A nanobody against a signal recognition particle protein

The starting design is a nanobody of 115 residues, modelled against a helical surface of a signal recognition particle protein from Pseudomonadota.

Starting design: EVQLVESGGGLVQTGDSLRLSCAASGSETEIKYMAWFRQAPGKQRELVARVRDGKPNKYADFAKVRFTISRDTAKQTVYLQMSSLRPEDTAVYYCAVLENKRFYWGQGTQVTVSS

Target: MKLRYFGCCVLTLVVTEARAAASYEVVSNVGSVLAAEEFCGLNYDQPAIAAYIEKNVPADDMTFASSLNMQVIGVKAFQKEMSASQKTAHCTQIARVAKSYGFTK

This is the structural model for those sequences.
Amino acid sequence: MKLRYFGCCVLTLVVTEARAAASYEVVSNVGSVLAAEEFCGLNYDQPAIAAYIEKNVPADDMTFASSLNMQVIGVKAFQKEMSASQKTAHCTQIARVAKSYGFTK
Amino acid sequence: EVQLVESGGGLVQTGDSLRLSCAASGSETEIKYMAWFRQAPGKQRELVARVRDGKPNKYADFAKVRFTISRDTAKQTVYLQMSSLRPEDTAVYYCAVLENKRFYWGQGTQVTVSS
Repeated sequence: MKLRYFGCCVLTLVVTEARAAASYEVVSNVGSVLAAEEFCGLNYDQPAIAAYIEKNVPADDMTFASSLNMQVIGVKAFQKEMSASQKTAHCTQIARVAKSYGFTK
Repeated sequence: EVQLVESGGGLVQTGDSLRLSCAASGSETEIKYMAWFRQAPGKQRELVARVRDGKPNKYADFAKVRFTISRDTAKQTVYLQMSSLRPEDTAVYYCAVLENKRFYWGQGTQVTVSS
């Protein structure tokens, strides 16, 4: 018997369809990889980026592009402080992750 | 999720001072980095200053002399004291925090400096 039907709205939680959002890790990781394209001297395939997003981000996530852009801006502000060795280590890993995402050959 | 509320913006004249405030809430982990960015019309958003572990860590070149960032760790609040304001400082000023590898942003506060 569904008790939520009887106008006791105070007792019934309104079940709203929460808009699905990209996982915290997808925004963080993709944002870091994208922010490093120029910094690491990489050249990503734009259709591959789109394909990755289509596969890994829910279609109804209306905030993804904004969240990603803001992540990229933040990460770029931190890149300037790397030493040469830190940059080498960072860009080596970025290149490996970008390849695993399909952004590079 | 972290929520940020900026305040303290407004219309001022060249040479005036303003103090911006940003209060953070909803963090489940220690916030290590807090920062101010700004975005002038037609420009990209740029770092103004940031704190790490409650201490000033970085200033943009345009901010080094005229602006001071500080943090009240007890209130999870970061401040930007702006002095000797110029028309080129006109921008929306955004608070940002880095928590668990993700940046969170406030809605921004407008600073307008008239000649």

Residues are numbered sequentially along each chain, without an antibody numbering scheme. Binder residues Y33 in CDR1, R50 in CDR2, and L98 and F103 in CDR3 gather around target F78, and R50 also forms a salt bridge with target E81. F103 covers target G74 and V75, while the CDR3 backbone hydrogen bonds to target Y24, S28 and Q71. From the framework, F37 rests against target A77, and R45 and W105 against target M70 and I73.

All structures and outcomes here come from computational prediction, not measurement. Each variant is made from the best design so far and compared with it, and its substitutions are carried forward only if it improves on that design.

1. The Y33W variant is predicted to bind about as strongly as the starting design. Tryptophan lies against target F78, as the CDR1 tyrosine does. The position seems to accept either aromatic side chain, with no evident benefit from the larger one, and Y33 stays.

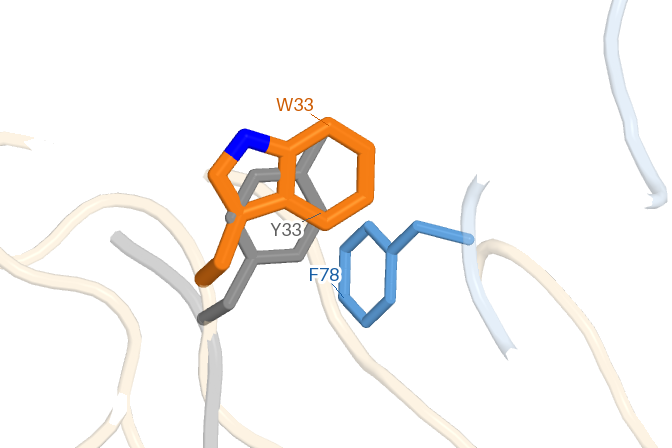
Y33W beside target F78, with the old side chain in gray, the new one in orange and the target's residues in blue. The close-ups each come from a single predicted structure, whose polar contacts are dashed; the discussion ignores those that don't recur across predictions.

2. I'd call R50F with K58N a predicted loser for binding the target. Before these CDR2 substitutions, R50 pairs with target E81 and leans on F78, while K58 grazes E81. The variant cannot be placed reliably. Removing positive charge beside a glutamate is a plausible cause, though the two changes cannot be separated.

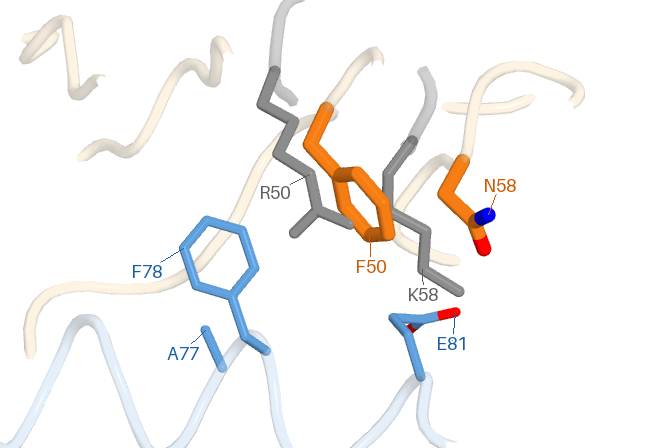
R50F and K58N with target A77, F78 and E81.

3. With N100Q, the predicted affinity of the binder for the target stays about where it was. In CDR3, N100 lies against target Y24 and hydrogen bonds to it through the backbone, whereas the longer glutamine only brushes it. That contact appears to contribute little, and the substitution is not kept.

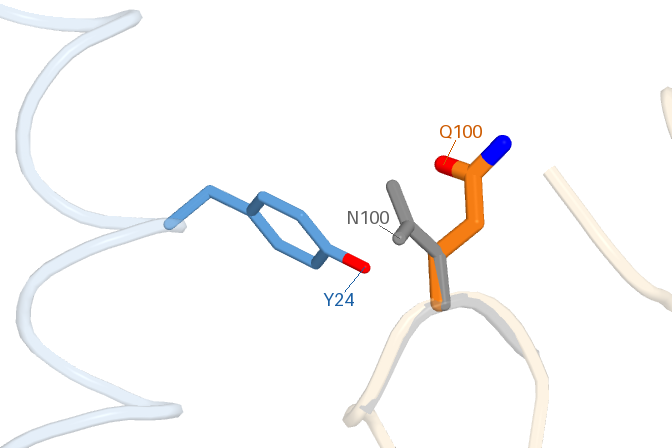
N100Q beside target Y24.

4. The R102M and F103Q variant is expected to lose affinity for the target. In the starting CDR3, R102 rests on target Y24, and the F103 ring covers target G74, V75 and F78. No dependable pose emerges for the variant. A polar glutamine would be a poor cover for that nonpolar patch, although R102M may share the blame.

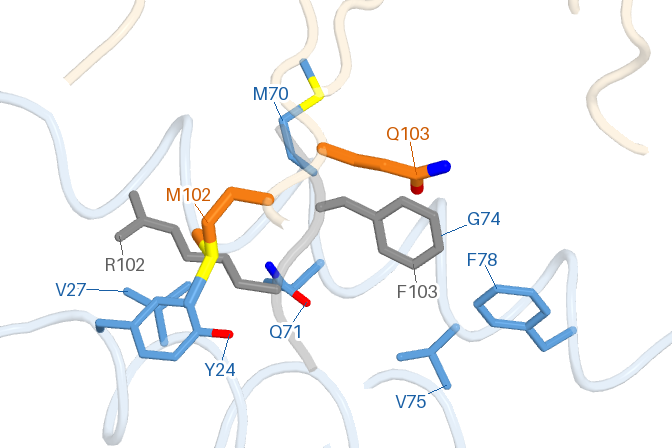
R102M and F103Q with target Y24, Q71, G74, V75 and F78.

5. In the R52L and K55R variant, the predicted bond with the target is much stronger than in the starting design. Neither original CDR2 residue holds a steady contact. L52 now meets target F78, which R50 releases, and R55 just reaches target E81; binder R102 also gains contact with target S28. Leucine plausibly extends the nonpolar surface around F78, but neither substitution is tested alone. Both are carried forward.

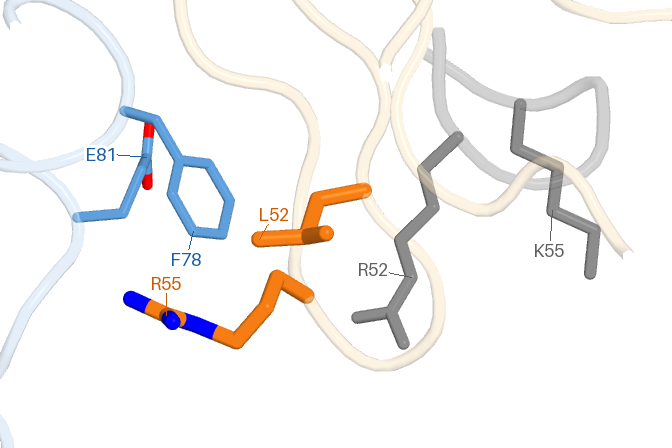
R52L and K55R with target F78 and E81.

6. The R102L and F103G variant is predicted to bind far less strongly than the best design so far. It gives up the arginine lying against target Y24 and S28 and the ring over G74, V75 and F78, and its position on the target becomes uncertain. Glycine has no side chain to fill the ring's place and may also loosen CDR3.

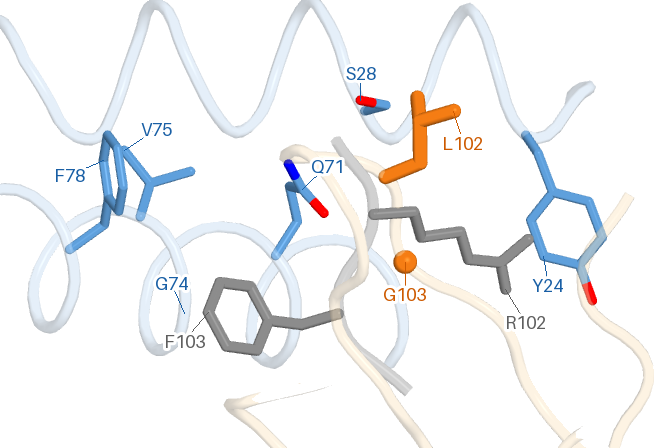
R102L and F103G with target Y24, S28, G74, V75 and F78.

7. I'd call R50K with K101N a loser for predicted binding. K50 keeps the salt bridge to target E81 and adds contacts with F78 and the A77 backbone, but the binder shifts. N101 bonds to target S32 and H90, replacing the backbone bond from K101 to target Q71. Binder R102 leaves target Y24 and S28, and W105 leaves target I73. The new contacts apparently fail to repay the loss of the original seating.

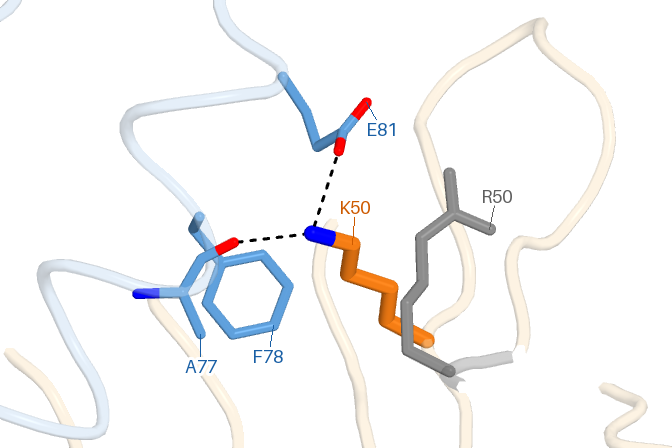
R50K with target A77, F78 and E81.

8. With Y33R and R50F, the predicted affinity falls sharply. R33 still touches target F78, and F50 lies against A77, F78 and E81, but the salt bridge from position 50 is gone. The binder shifts, breaking the K101 bond to target Q71 and pulling R102 from target Y24 and S28. The pair puts a charge beside a target ring and a ring beside a target charge, and either mismatch could be costly.

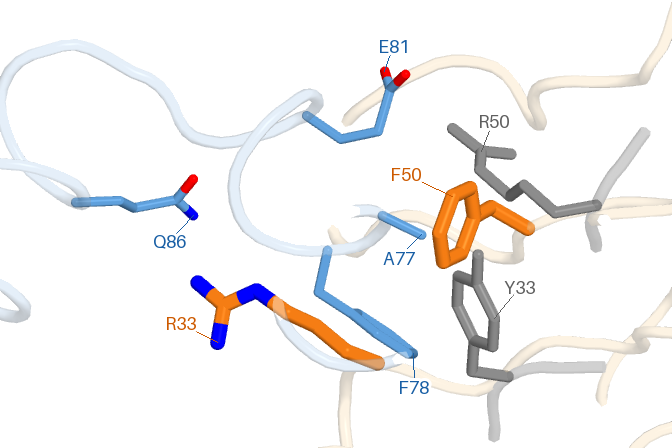
Y33R and R50F with target A77, F78, E81 and Q86.

9. The K58R variant is expected to gain affinity for the target. In the best design so far, K58 in CDR2 forms a salt bridge with target E81, and arginine keeps it, while binder R102 loses touch with target S28. The contacts alone do not explain the gain, though arginine's broad, flat guanidinium group may pair with the carboxylate more favorably. K58R is carried forward.

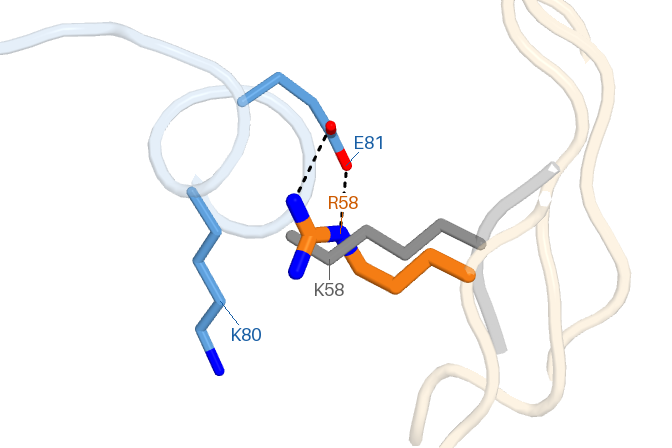
K58R with target K80 and E81.

10. In the Y33K variant, the predicted bond with the target is much weaker than in the best design so far. Lysine still reaches target F78, but the binder shifts, and both R50 and L52 lose target E81, salt bridge included. Since tryptophan is tolerated here, an aromatic ring at position 33 probably seats the binder in a way that a flexible, charged chain cannot.

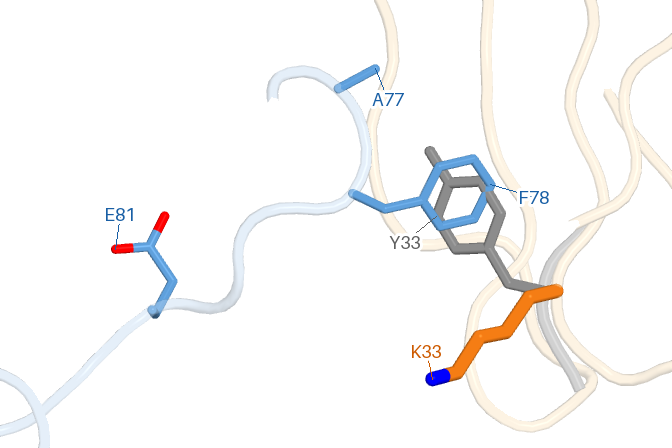
Y33K with target A77, F78 and E81.

11. The R50K and F103L variant is predicted to bind much less strongly. K50 retains the salt bridge to target E81 but comes close to the like charge of target K80. L103 still covers target G74, V75 and F78. The binder nevertheless shifts, losing the K101 backbone bonds to target S28 and Q71 and the W105 bond to the target M70 backbone. Conserving charge and hydrophobicity seems insufficient when the shapes change.

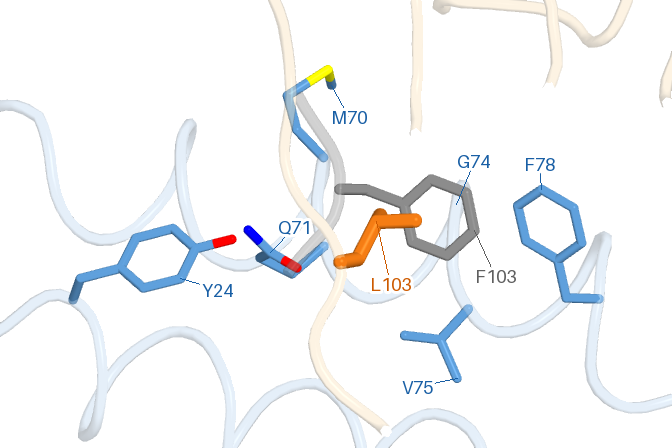
F103L with target Y24, Q71, G74, V75 and F78.

12. I'd call L98F with F103Y a heavy loser for predicted binding. Both original CDR3 residues touch target F78, and the variant yields no trustworthy pose. An added ring at position 98 and an added hydroxyl at 103 may crowd a closely fitted region, although the outcome cannot be assigned to either.

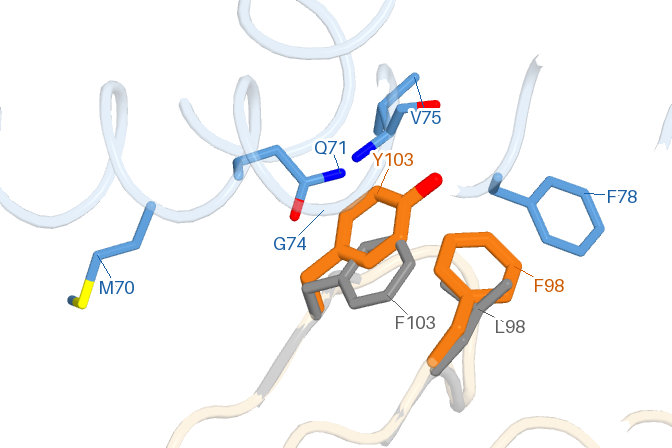
L98F and F103Y, with the variant laid onto the earlier design's pose, beside target G74, V75 and F78.

13. With F103Y and Y104L, the predicted affinity drops steeply. Y104 in CDR3 has no steady target contact to lose, yet the variant finds no settled place on the target. Suspicion falls on the hydroxyl of Y103, which may suit the nonpolar patch at target G74 and V75 poorly. An effect of L104 on the loop's shape remains possible.

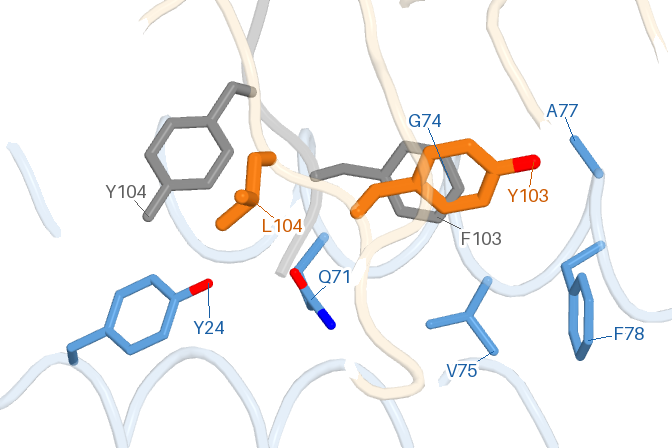
F103Y and Y104L with target Y24, G74, V75 and F78.

14. The R50W and N100Y variant is expected to lose much of its affinity for the target. Beforehand, R50 pairs with target E81 and N100 only skims target Y24; afterward, the arrangement is too uncertain to read. Tryptophan cannot make the salt bridge, which fits the other losses at position 50, but the bulkier Y100 could also interfere.

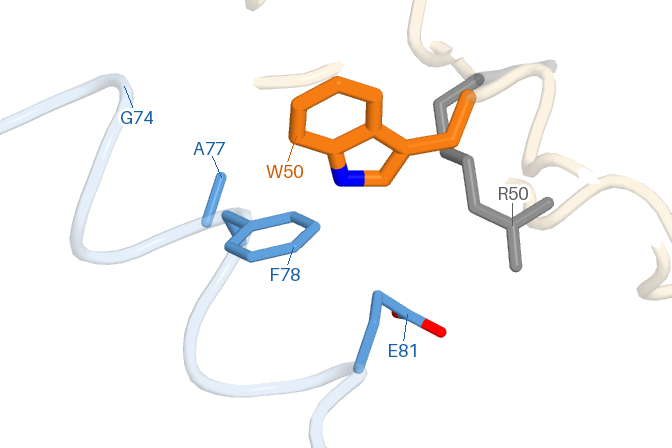
R50W with target G74, A77, F78 and E81.

15. In the R55N and Y104W variant, the predicted bond with the target is about as strong as in the best design so far. N55 gives up the salt bridge and hydrogen bond that R55 makes to target E81, while W104 newly reaches target Y24. Binder R58 also bonds to the target K80 backbone, and the N100 backbone to Y24. Gains may offset losses, or both positions may matter little. Neither substitution is kept.

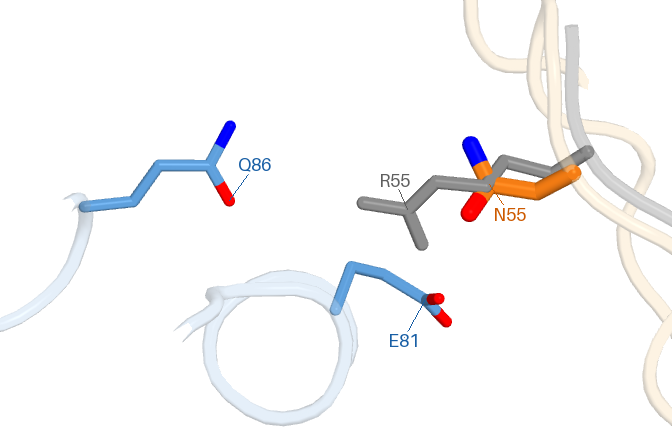
R55N with target E81 and Q86.

16. The R50P and Y104L variant is predicted to bind far less strongly. The binder adopts a different pose, in which P50 scarcely reaches target E81 and L104 lies against target Y24. Proline removes the charge and may distort the strand that leads into CDR2, which makes it the likelier cause, though it is not tested alone.

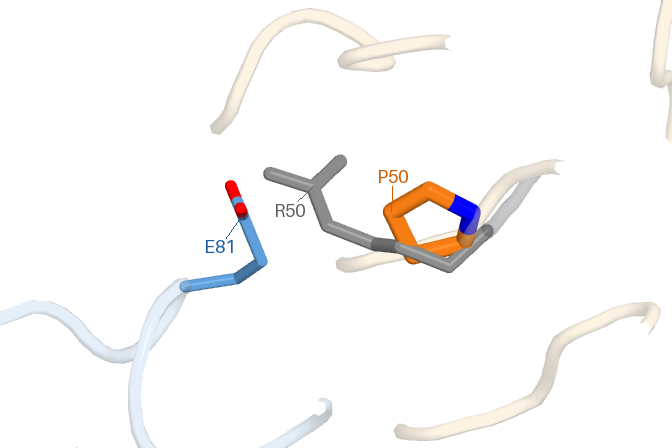
R50P beside target E81, with the old binder laid onto the new pose.

17. I'd call L52K a large predicted loser for binding the target. In the best design so far, L52 rests against target E81, whereas lysine holds no steady contact. Binder R50 regains target F78, and W105 loses its bond to the target M70 backbone. Like the original arginine, lysine fails to engage despite the nearby glutamate, suggesting that this position favors a compact nonpolar side chain.

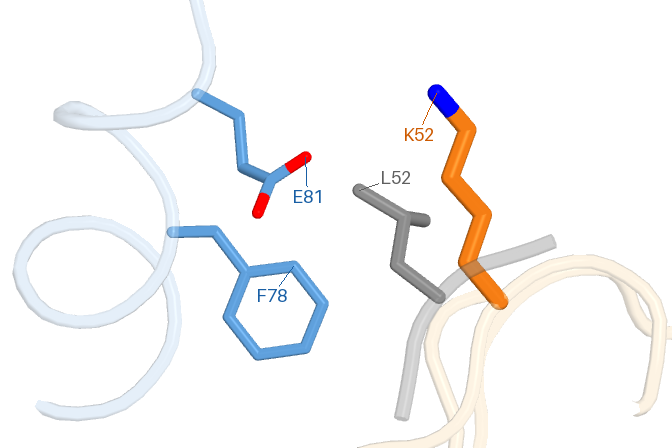
L52K with target F78 and E81.

18. With D53T and N100G, the predicted affinity rises. Position 53 in CDR2 has no steady target contact before or after, G100 gives up a faint contact with target Y24, and binder K101 loses its backbone bond to target S28. The contacts do not account for the gain. Glycine might ease a turn in CDR3, or removing aspartate might help near the acidic target E81. Both substitutions are carried forward.

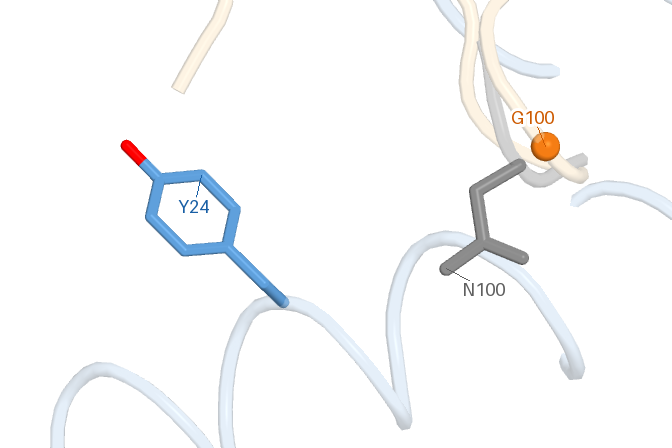
N100G beside target Y24.

19. The R55L and L98A variant is expected to lose a great deal of affinity. Beforehand, R55 hydrogen bonds to the backbone of target E81 and L98 lies against target F78; the variant has no reliable pose. Because R55 is replaced without net loss in variant 15, a gap left beside F78 by the small alanine is the likelier cause, though leucine at 55 may also be unsuitable.

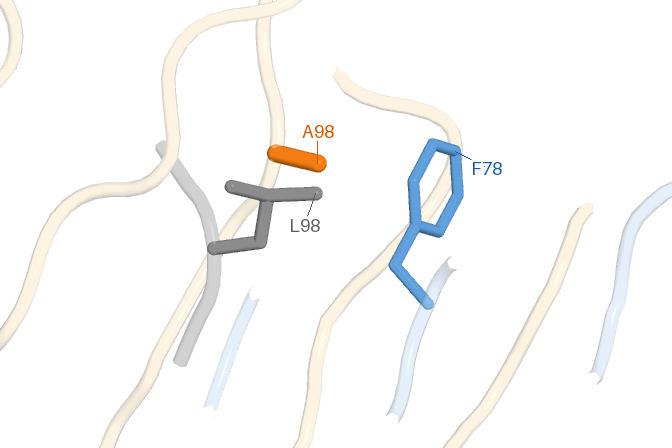
L98A beside target F78.

The best design overall is variant 18, which carries R52L, D53T, K55R, K58R and N100G. It is predicted to bind much more strongly than the starting design, and its interface is modelled with confidence.

Final design: EVQLVESGGGLVQTGDSLRLSCAASGSETEIKYMAWFRQAPGKQRELVARVLTGRPNRYADFAKVRFTISRDTAKQTVYLQMSSLRPEDTAVYYCAVLEGKRFYWGQGTQVTVSS

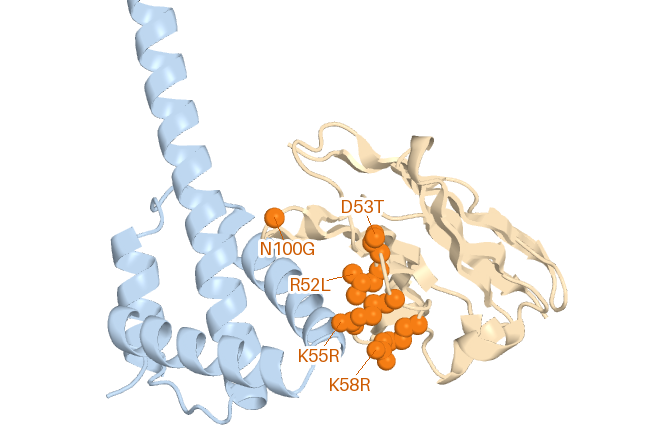
The whole final complex, with the target in pale blue, the binder in pale orange and the side chains that differ from the start as orange spheres.

The predictions favor a closely fitted nonpolar surround for target F78. On the binder, this means an aromatic residue at 33, either tyrosine or tryptophan, leucine at 98, and phenylalanine at 103, whose ring also covers target G74 and V75. Every variant that alters 98 or 103 fares worse, although each carries a second substitution.

At target E81, the predictions favor salt bridges from binder arginines at 50 and 58, with leucine alongside at 52. Arginine outperforms lysine at 58, and no variant replacing R50 holds up, again always with a second change. R55 appears less essential, and position 100 needs no side chain contact, since the best design has glycine there.

The rest of the modelled interface comes from K101 bonding to target N29 and Q71, R102 lying against target Y24, and the unvaried framework residues F37, R45 and W105 covering target M70, I73 and A77. The predictions argue against positive charge at 33 or 52, against uncharged replacements for R50, and against changes in size or polarity at 98 and 103. They also disfavor changes that slide the binder from this pose, even when the shift brings new contacts.